# Designing a minibinder for a surface of helix and strand

An exposed β-strand edge next to nonpolar helical surfaces poses a double chemical problem. The strand needs a partner backbone aligned for hydrogen bonding, while the helices need side chains shaped to cover them. A 64-residue minibinder has to do both on this target, the UPF0291 protein FAM23169_02469 from Lactobacillaceae. All structures and binding outcomes here are computed by a structure prediction model, and none is measured experimentally.

Target sequence: MNEQEKKELQSKISDDVFKELIPRINELAHKAKEEGLTELEKLEQAKLRKKYVAHFRENFKKQIEMMKVYDKNGHEVTPDKVKEVQRHKGLRDD

Starting binder sequence: SDYRPEFPESEETGESKKELDKILKRAKKIHGFSESGFNPALLAIQLSKKEAKKFLKVVDEYLN

Modelled complex:
Amino acid sequence: MNEQEKKELQSKISDDVFKELIPRINELAHKAKEEGLTELEKLEQAKLRKKYVAHFRENFKKQIEMMKVYDKNGHEVTPDKVKEVQRHKGLRDD
Amino acid sequence: SDYRPEFPESEETGESKKELDKILKRAKKIHGFSESGFNPALLAIQLSKKEAKKFLKVVDEYLN
């Protein structure tokens, strides 16, 4: 991936952490296919993957925390852990 | 919205994310949910019994 391609990819990513991670992850993935990675590059790839997964989980956790879940009959079935988070945020009084 | 990297989904992001994405897609239709942003208001979603059970499993995975 050349410098122009990295700039174009970064311009499409709004998440600051992913903006740093994804261009380099893609660069290493491309290099691995074309010529292979050095030992240091393999370690970097593993580290970046862990950071990507951790940040991905945090983003999804934040979205899950904002959900009220209802069944077909209109009864709330939101998991207790999610209700607890909503109570701490002041979004529920029950 | 976030861009997915070329090195592929792992088990850590695969099946649970796929199920959560289906739930979030339904949520988008109901309340204008933003995939890339935090929504300060509660988002109401309606799930079948089977979907709610899967949601509970995803909650256990992501909120721990």
């Amino acid at each position: 991936m050349n410098e122009q391609e990295k700039k174009e990819l970064q311009s499409k990513i709004s998440d600051d952490v992913f903006k740093e991670l994804i261009p380099r992850i893609n660069e290493l993935a491309h290099k691995a296919k074309e010529e292979g990675l050095t030992e240091l590059e393999k370690l970097e790839q593993a580290k970046l993957r862990k950071k990507y997964v951790a940040h991905f989980r945090e983003n999804f956790k934040k979205q899950i925390e904002m959900m009220k879940v209802y069944d077909k009959n209109g009864h709330e079935v939101t998991p207790d852990k999610v209700k607890e988070v909503q109570r701490h945020k002041g979004l529920r009084d029950d | 919205s976030d861009y997915r990297p070329e090195f592929p989904e792992s088990e850590e992001t695969g099946e649970s994310k796929k199920e959560l994405d289906k739930i979030l897609k339904r949520a988008k239709k109901i309340h204008g949910f933003s995939e890339s942003g935090f929504n300060p208001a509660l988002l109401a979603i309606q799930l079948s019994k089977k979907e709610a059970k899967k949601f509970l499993k995803v909650v256990d995975e992501y909120l721990n």

In the starting model, the binder's strand, L43 to L47, pairs with the target backbone at M66, K68 and Y70. The binder's second helix lies against target F60, I64, P79 and V82, and its N-terminal loop reaches target I22, N26 and Y52. Each step applies one or more replacements to the incumbent, the best design so far.

## 1. What does V59I do in the binder's second helix?

Computed binding goes down sharply. In the incumbent, V59 sits against target P79, K81 and V82, but the variant cannot be placed on the target with confidence. Isoleucine is only one carbon larger, which suggests that this spot has little spare room. V59 stays.

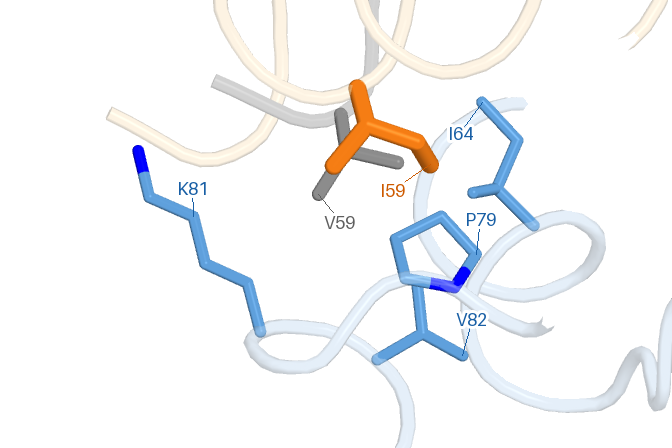
V59I beside target I64, P79, K81 and V82, with the old side chain in gray, the new one in orange and target residues in blue. The close-ups each come from a single predicted structure, whose polar contacts are dashed; the description keeps to bonds found in a majority of the models.

## 2. How do L42S, before the strand, and Y62I, in the second helix, fare together?

The pair is computed to be strongly unfavorable and is dropped. Binder L42 touches target M66, K68, Q86 and L91, while binder Y62 covers target R57, F60 and I64. The variant has no reliable bound arrangement. Both replacements remove nonpolar surface, and either could be responsible.

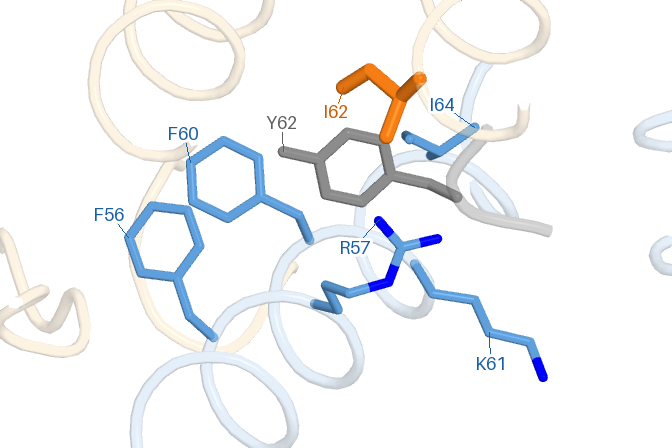
Y62I, with the variant overlaid on the earlier pose, near target R57, F60 and I64.

## 3. What follows from S48Q, just after the binder's strand?

The predicted effect is large and negative. S48 has no persistent contact with the target, yet with glutamine the binder's placement becomes uncertain. The contacts do not explain this, although a small serine may suit the local backbone shape. The incumbent stands.

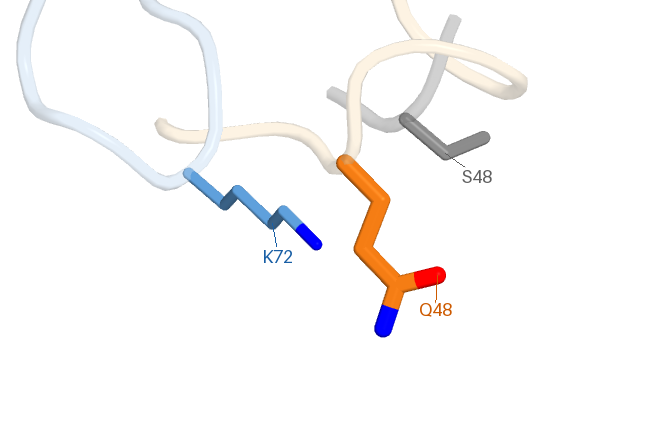
S48Q shown with target K72.

## 4. What happens with N39I in a loop and I45D in the strand?

Together they are predicted to impair binding severely, and neither is kept. Binder N39 only grazes target M66. Binder I45 contacts target M67 and V69 and forms backbone hydrogen bonds with K68 and Y70. No dependable complex emerges for the variant. Aspartate is a poor strand former and costly to bury, making it a plausible cause, but its effect cannot be separated from that of N39I.

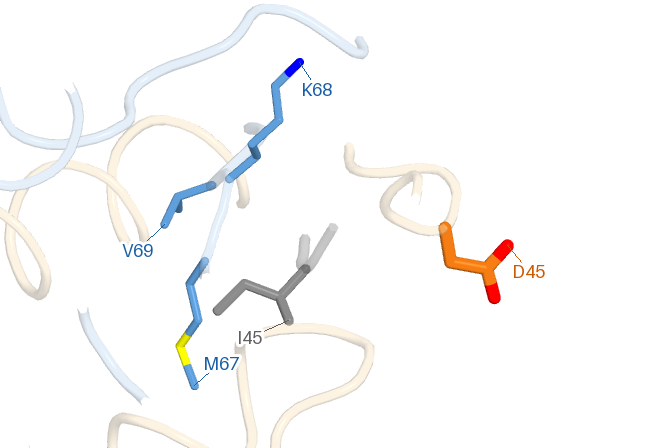
I45D, superimposed on the earlier pose, beside target M67, K68 and V69.

## 5. How does the binder's N-terminal loop respond to P5V?

Computed binding goes down steeply, so proline remains. P5 nestles against target I22, I25 and Y52, whereas the valine variant finds no well-defined position. Valine is also nonpolar, so the loss may reflect the shape of the proline ring or its restraint on the backbone.

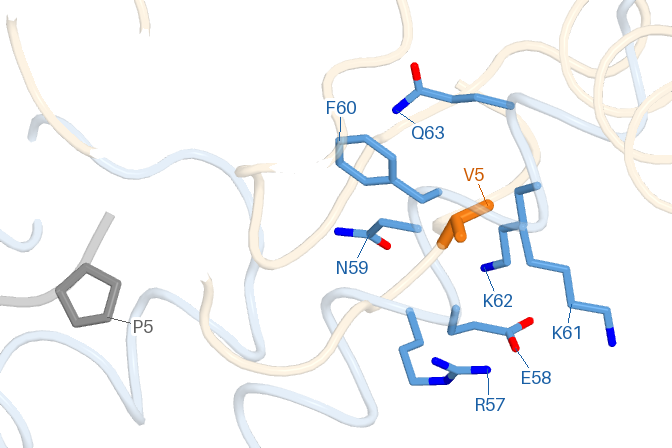
P5V, overlaid on the earlier pose, with target residues R57 through Q63.

## 6. What is the effect of D60Q in the second helix?

It is predicted to improve binding, and the variant becomes the incumbent. D60 brushes target K81, while Q60 has no lasting target contact. Elsewhere, binder D2 gains a hydrogen bond to target S14, binder I30 meets target Y70, and binder L63 meets target K81. Binder F33 loses touch with target Q63.

Removing an acid near a lysine is not an obvious gain. Glutamine favors helices more than aspartate does, so the benefit may come indirectly from a steadier helix.

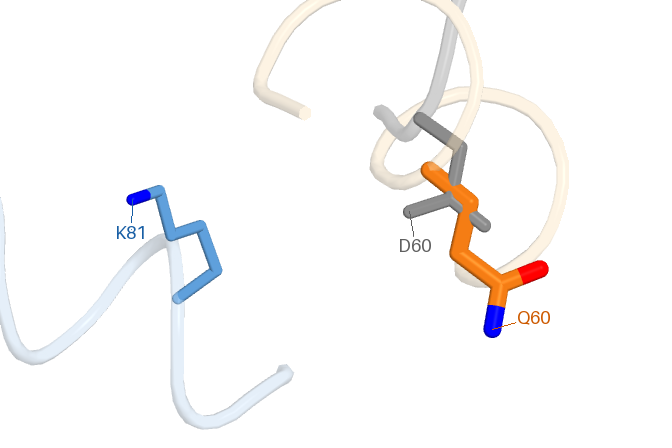
D60Q shown with target K81.

## 7. What comes of combining Q46N in the strand with F55V in the second helix?

The combination is computed to be highly unfavorable and is set aside. Binder Q46 hydrogen-bonds to the backbone of target D71 and lies along D71 and K72. Binder F55 fits among target I64, M67, V69 and P79. With both shortened, the model settles on no trustworthy complex. Asparagine may fall short of the hydrogen bond, valine may leave a cavity, or both.

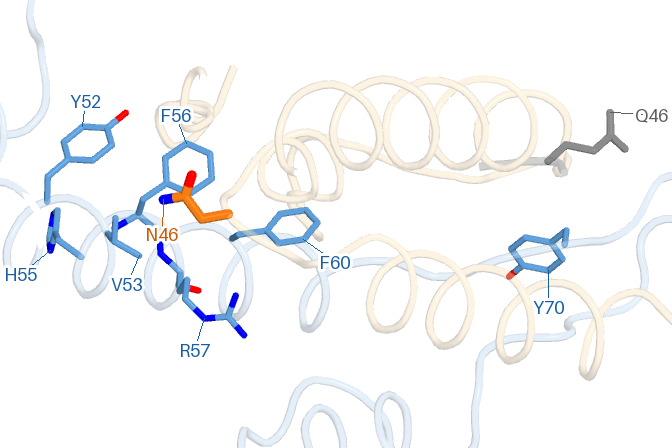
Q46N, superimposed on the earlier pose, with target residues including Y52, F56, F60 and Y70.

## 8. How do A44Y in the strand and V59F in the second helix affect the design?

Their predicted effect is strongly negative, and the incumbent is retained. Binder A44 rests against target Y70, and binder V59 against target P79 and V82. The variant's contacts cannot be assigned reliably. Crowding at position 59 would agree with step 1, though the new tyrosine could also interfere.

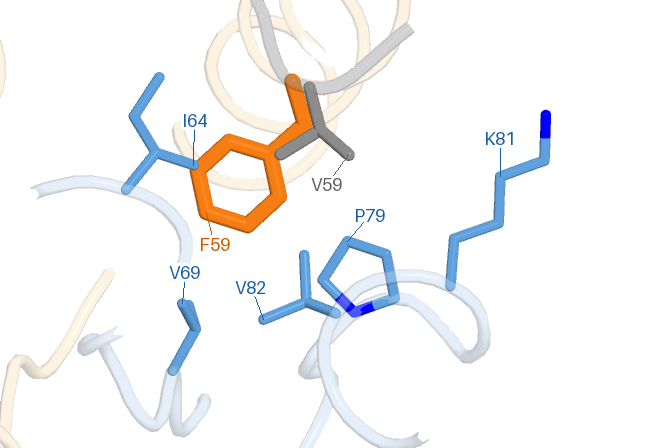
V59F among target I64, V69, P79, K81 and V82.

## 9. What does F55W do in the second helix?

It is predicted to impair binding greatly. Phenylalanine occupies the patch formed by target I64, M67, V69 and P79, and the tryptophan variant has no convincing fit. Its larger ring system probably exceeds the space available. Step 7 is consistent with a narrow size preference, although F55V is not tested alone there. F55 stays.

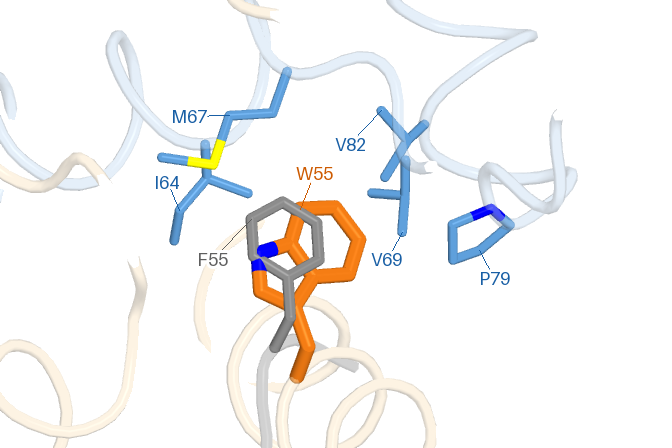
F55W among target I64, M67, V69, P79 and V82.

## 10. How does L20E play out in the binder's first helix?

Computed binding goes down by a wide margin, and the replacement is discarded. L20 leans on target F60, while the glutamate variant cannot be positioned reliably. A likely reason is that a carboxylate gives up water poorly and finds no compensating partner in a phenyl ring.

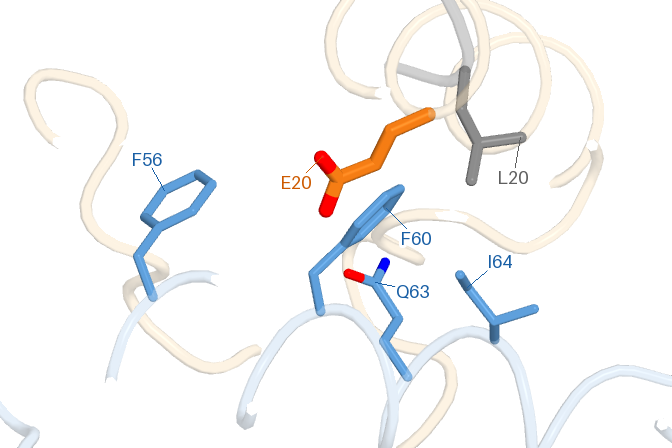
L20E, overlaid on the earlier pose, near target F56, F60, Q63 and I64.

## 11. What results from T13I in the first helix and L56K in the second?

Computed binding goes up, and both replacements enter the incumbent. Binder T13 touches only target F56, whereas I13 also reaches Y52 and V53. Binder K56 keeps leucine's contact with target P79. Near the N-terminus, binder D2 loses its hydrogen bond to target S14, and binder Y3 leaves target L9.

Isoleucine plausibly suits this largely aromatic patch better than threonine does, and lysine can touch proline with its carbon chain while keeping its charge in water. Neither replacement can be credited alone.

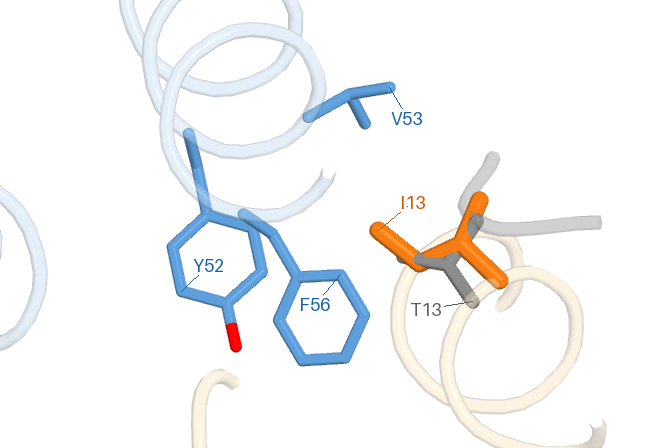
T13I beside target Y52, V53 and F56.

## 12. What does Y3F do in the N-terminal loop?

Predicted binding is essentially unchanged, so Y3 is retained. Tyrosine skims target I22, while phenylalanine settles against K12, K19 and I22. Extra contacts may be worth little on a terminal loop that is free to move.

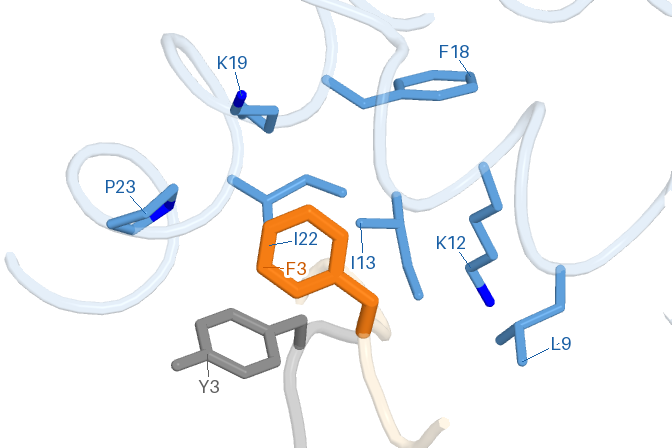
Y3F with target residues including K12, K19 and I22.

## 13. How does the binder's strand respond to I45V?

The replacement is computed to be favorable and is carried forward. V45 keeps the backbone hydrogen bonds to target K68 and Y70 but gives up isoleucine's contact with V69. Meanwhile, binder D21 gains a hydrogen bond to target Q63, binder A44 contacts target Y70, and binder F55 reaches target V82.

Unlike the aspartate in step 4, valine remains nonpolar and β-branched, which suits a strand. Its smaller size may let the neighboring surfaces sit closer.

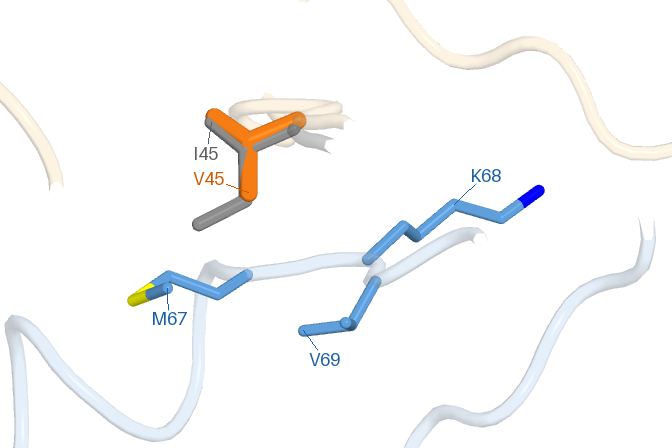
I45V alongside target M67, K68 and V69.

## 14. What is the effect of I30L, in the loop after the first helix?

Computed binding stays about level, and the incumbent keeps I30. Both isomers contact target Y70, although binder A44 loses its contact with that ring in the variant. The position appears to tolerate either branching pattern.

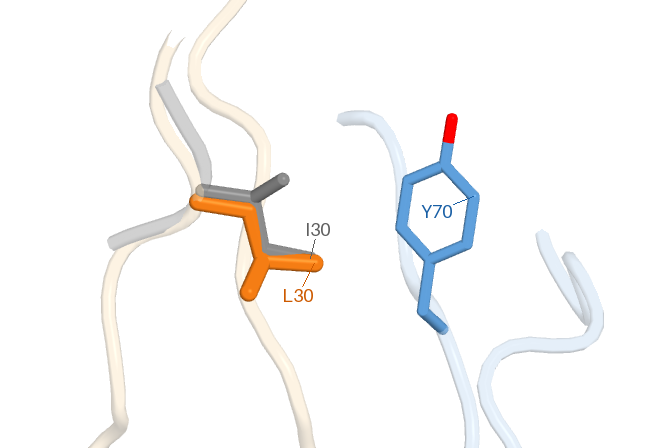
I30L next to target Y70.

## 15. How does A52K fare in the second helix?

The predicted effect is negative, so alanine stays. A52 lightly touches target V69 and V77, and K52 makes fuller contact with V77. Binder Y3 gains contact with target I13, and binder E9 touches and hydrogen-bonds to target Y52. However, binder I13 loses target Y52, and binder K17 and D21 lose their hydrogen bonds to target Q63. The longer side chain may shift the binder enough to loosen its first helix from the target.

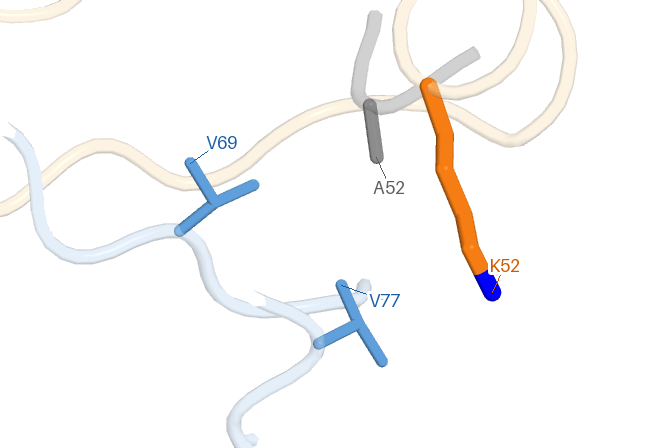
A52K near target V69 and V77.

## 16. What follows from E61K in the second helix?

This charge reversal is computed to be unfavorable and is not adopted. Either residue hydrogen-bonds to target R57 through its backbone. Binder P40 gains contact with target L91, but binder I13, D21 and I30 lose their links to target Y52, Q63 and Y70, respectively. Repulsion between the new lysine and R57 may unsettle the wider interface.

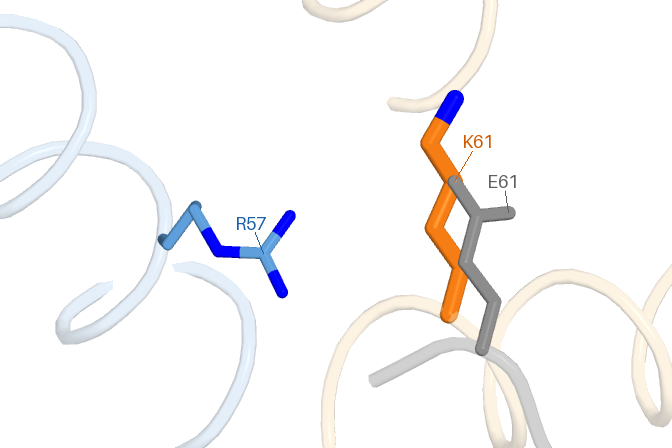
E61K beside target R57.

## What this target wants from a binder

The best design comes from step 13 and carries T13I, I45V, L56K and D60Q. Its predicted binding is far better than that of the starting design, and its interface is modelled with confidence.

Final binder sequence: SDYRPEFPESEEIGESKKELDKILKRAKKIHGFSESGFNPALLAVQLSKKEAKKFKKVVQEYLN

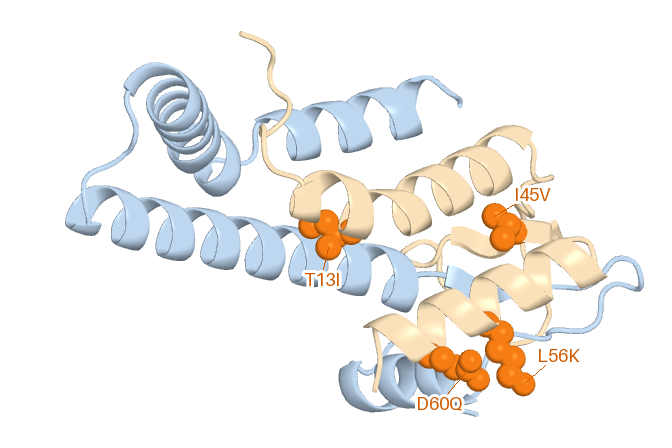
The final complex, with the target in pale blue, the binder in pale orange and side chains that differ from the start as orange spheres.

The predictions favor a binder strand whose backbone at positions 43, 45 and 47 pairs with target M66, K68 and Y70. Position 45 does best with a compact, nonpolar valine. Binder L42, A44, Q46 and Y62 also line the interface and seem worth preserving, though each is changed only in combination.

Against target I64, M67, V69, P79 and V82, the predictions favor closely sized nonpolar side chains: phenylalanine at binder position 55 and valine at 59. Along the target's helical face, they favor proline at binder position 5, leucine at 20, and isoleucine at 13 when accompanied by lysine at 56. At the margins, they prefer glutamine to aspartate at 60 and serine to glutamine at 48, while positions 3 and 30 tolerate the conservative replacements tried.

The computed outcomes argue against extra bulk at binder positions 55 and 59, an acid at 20 and probably at 45, and lysine at 52 or 61.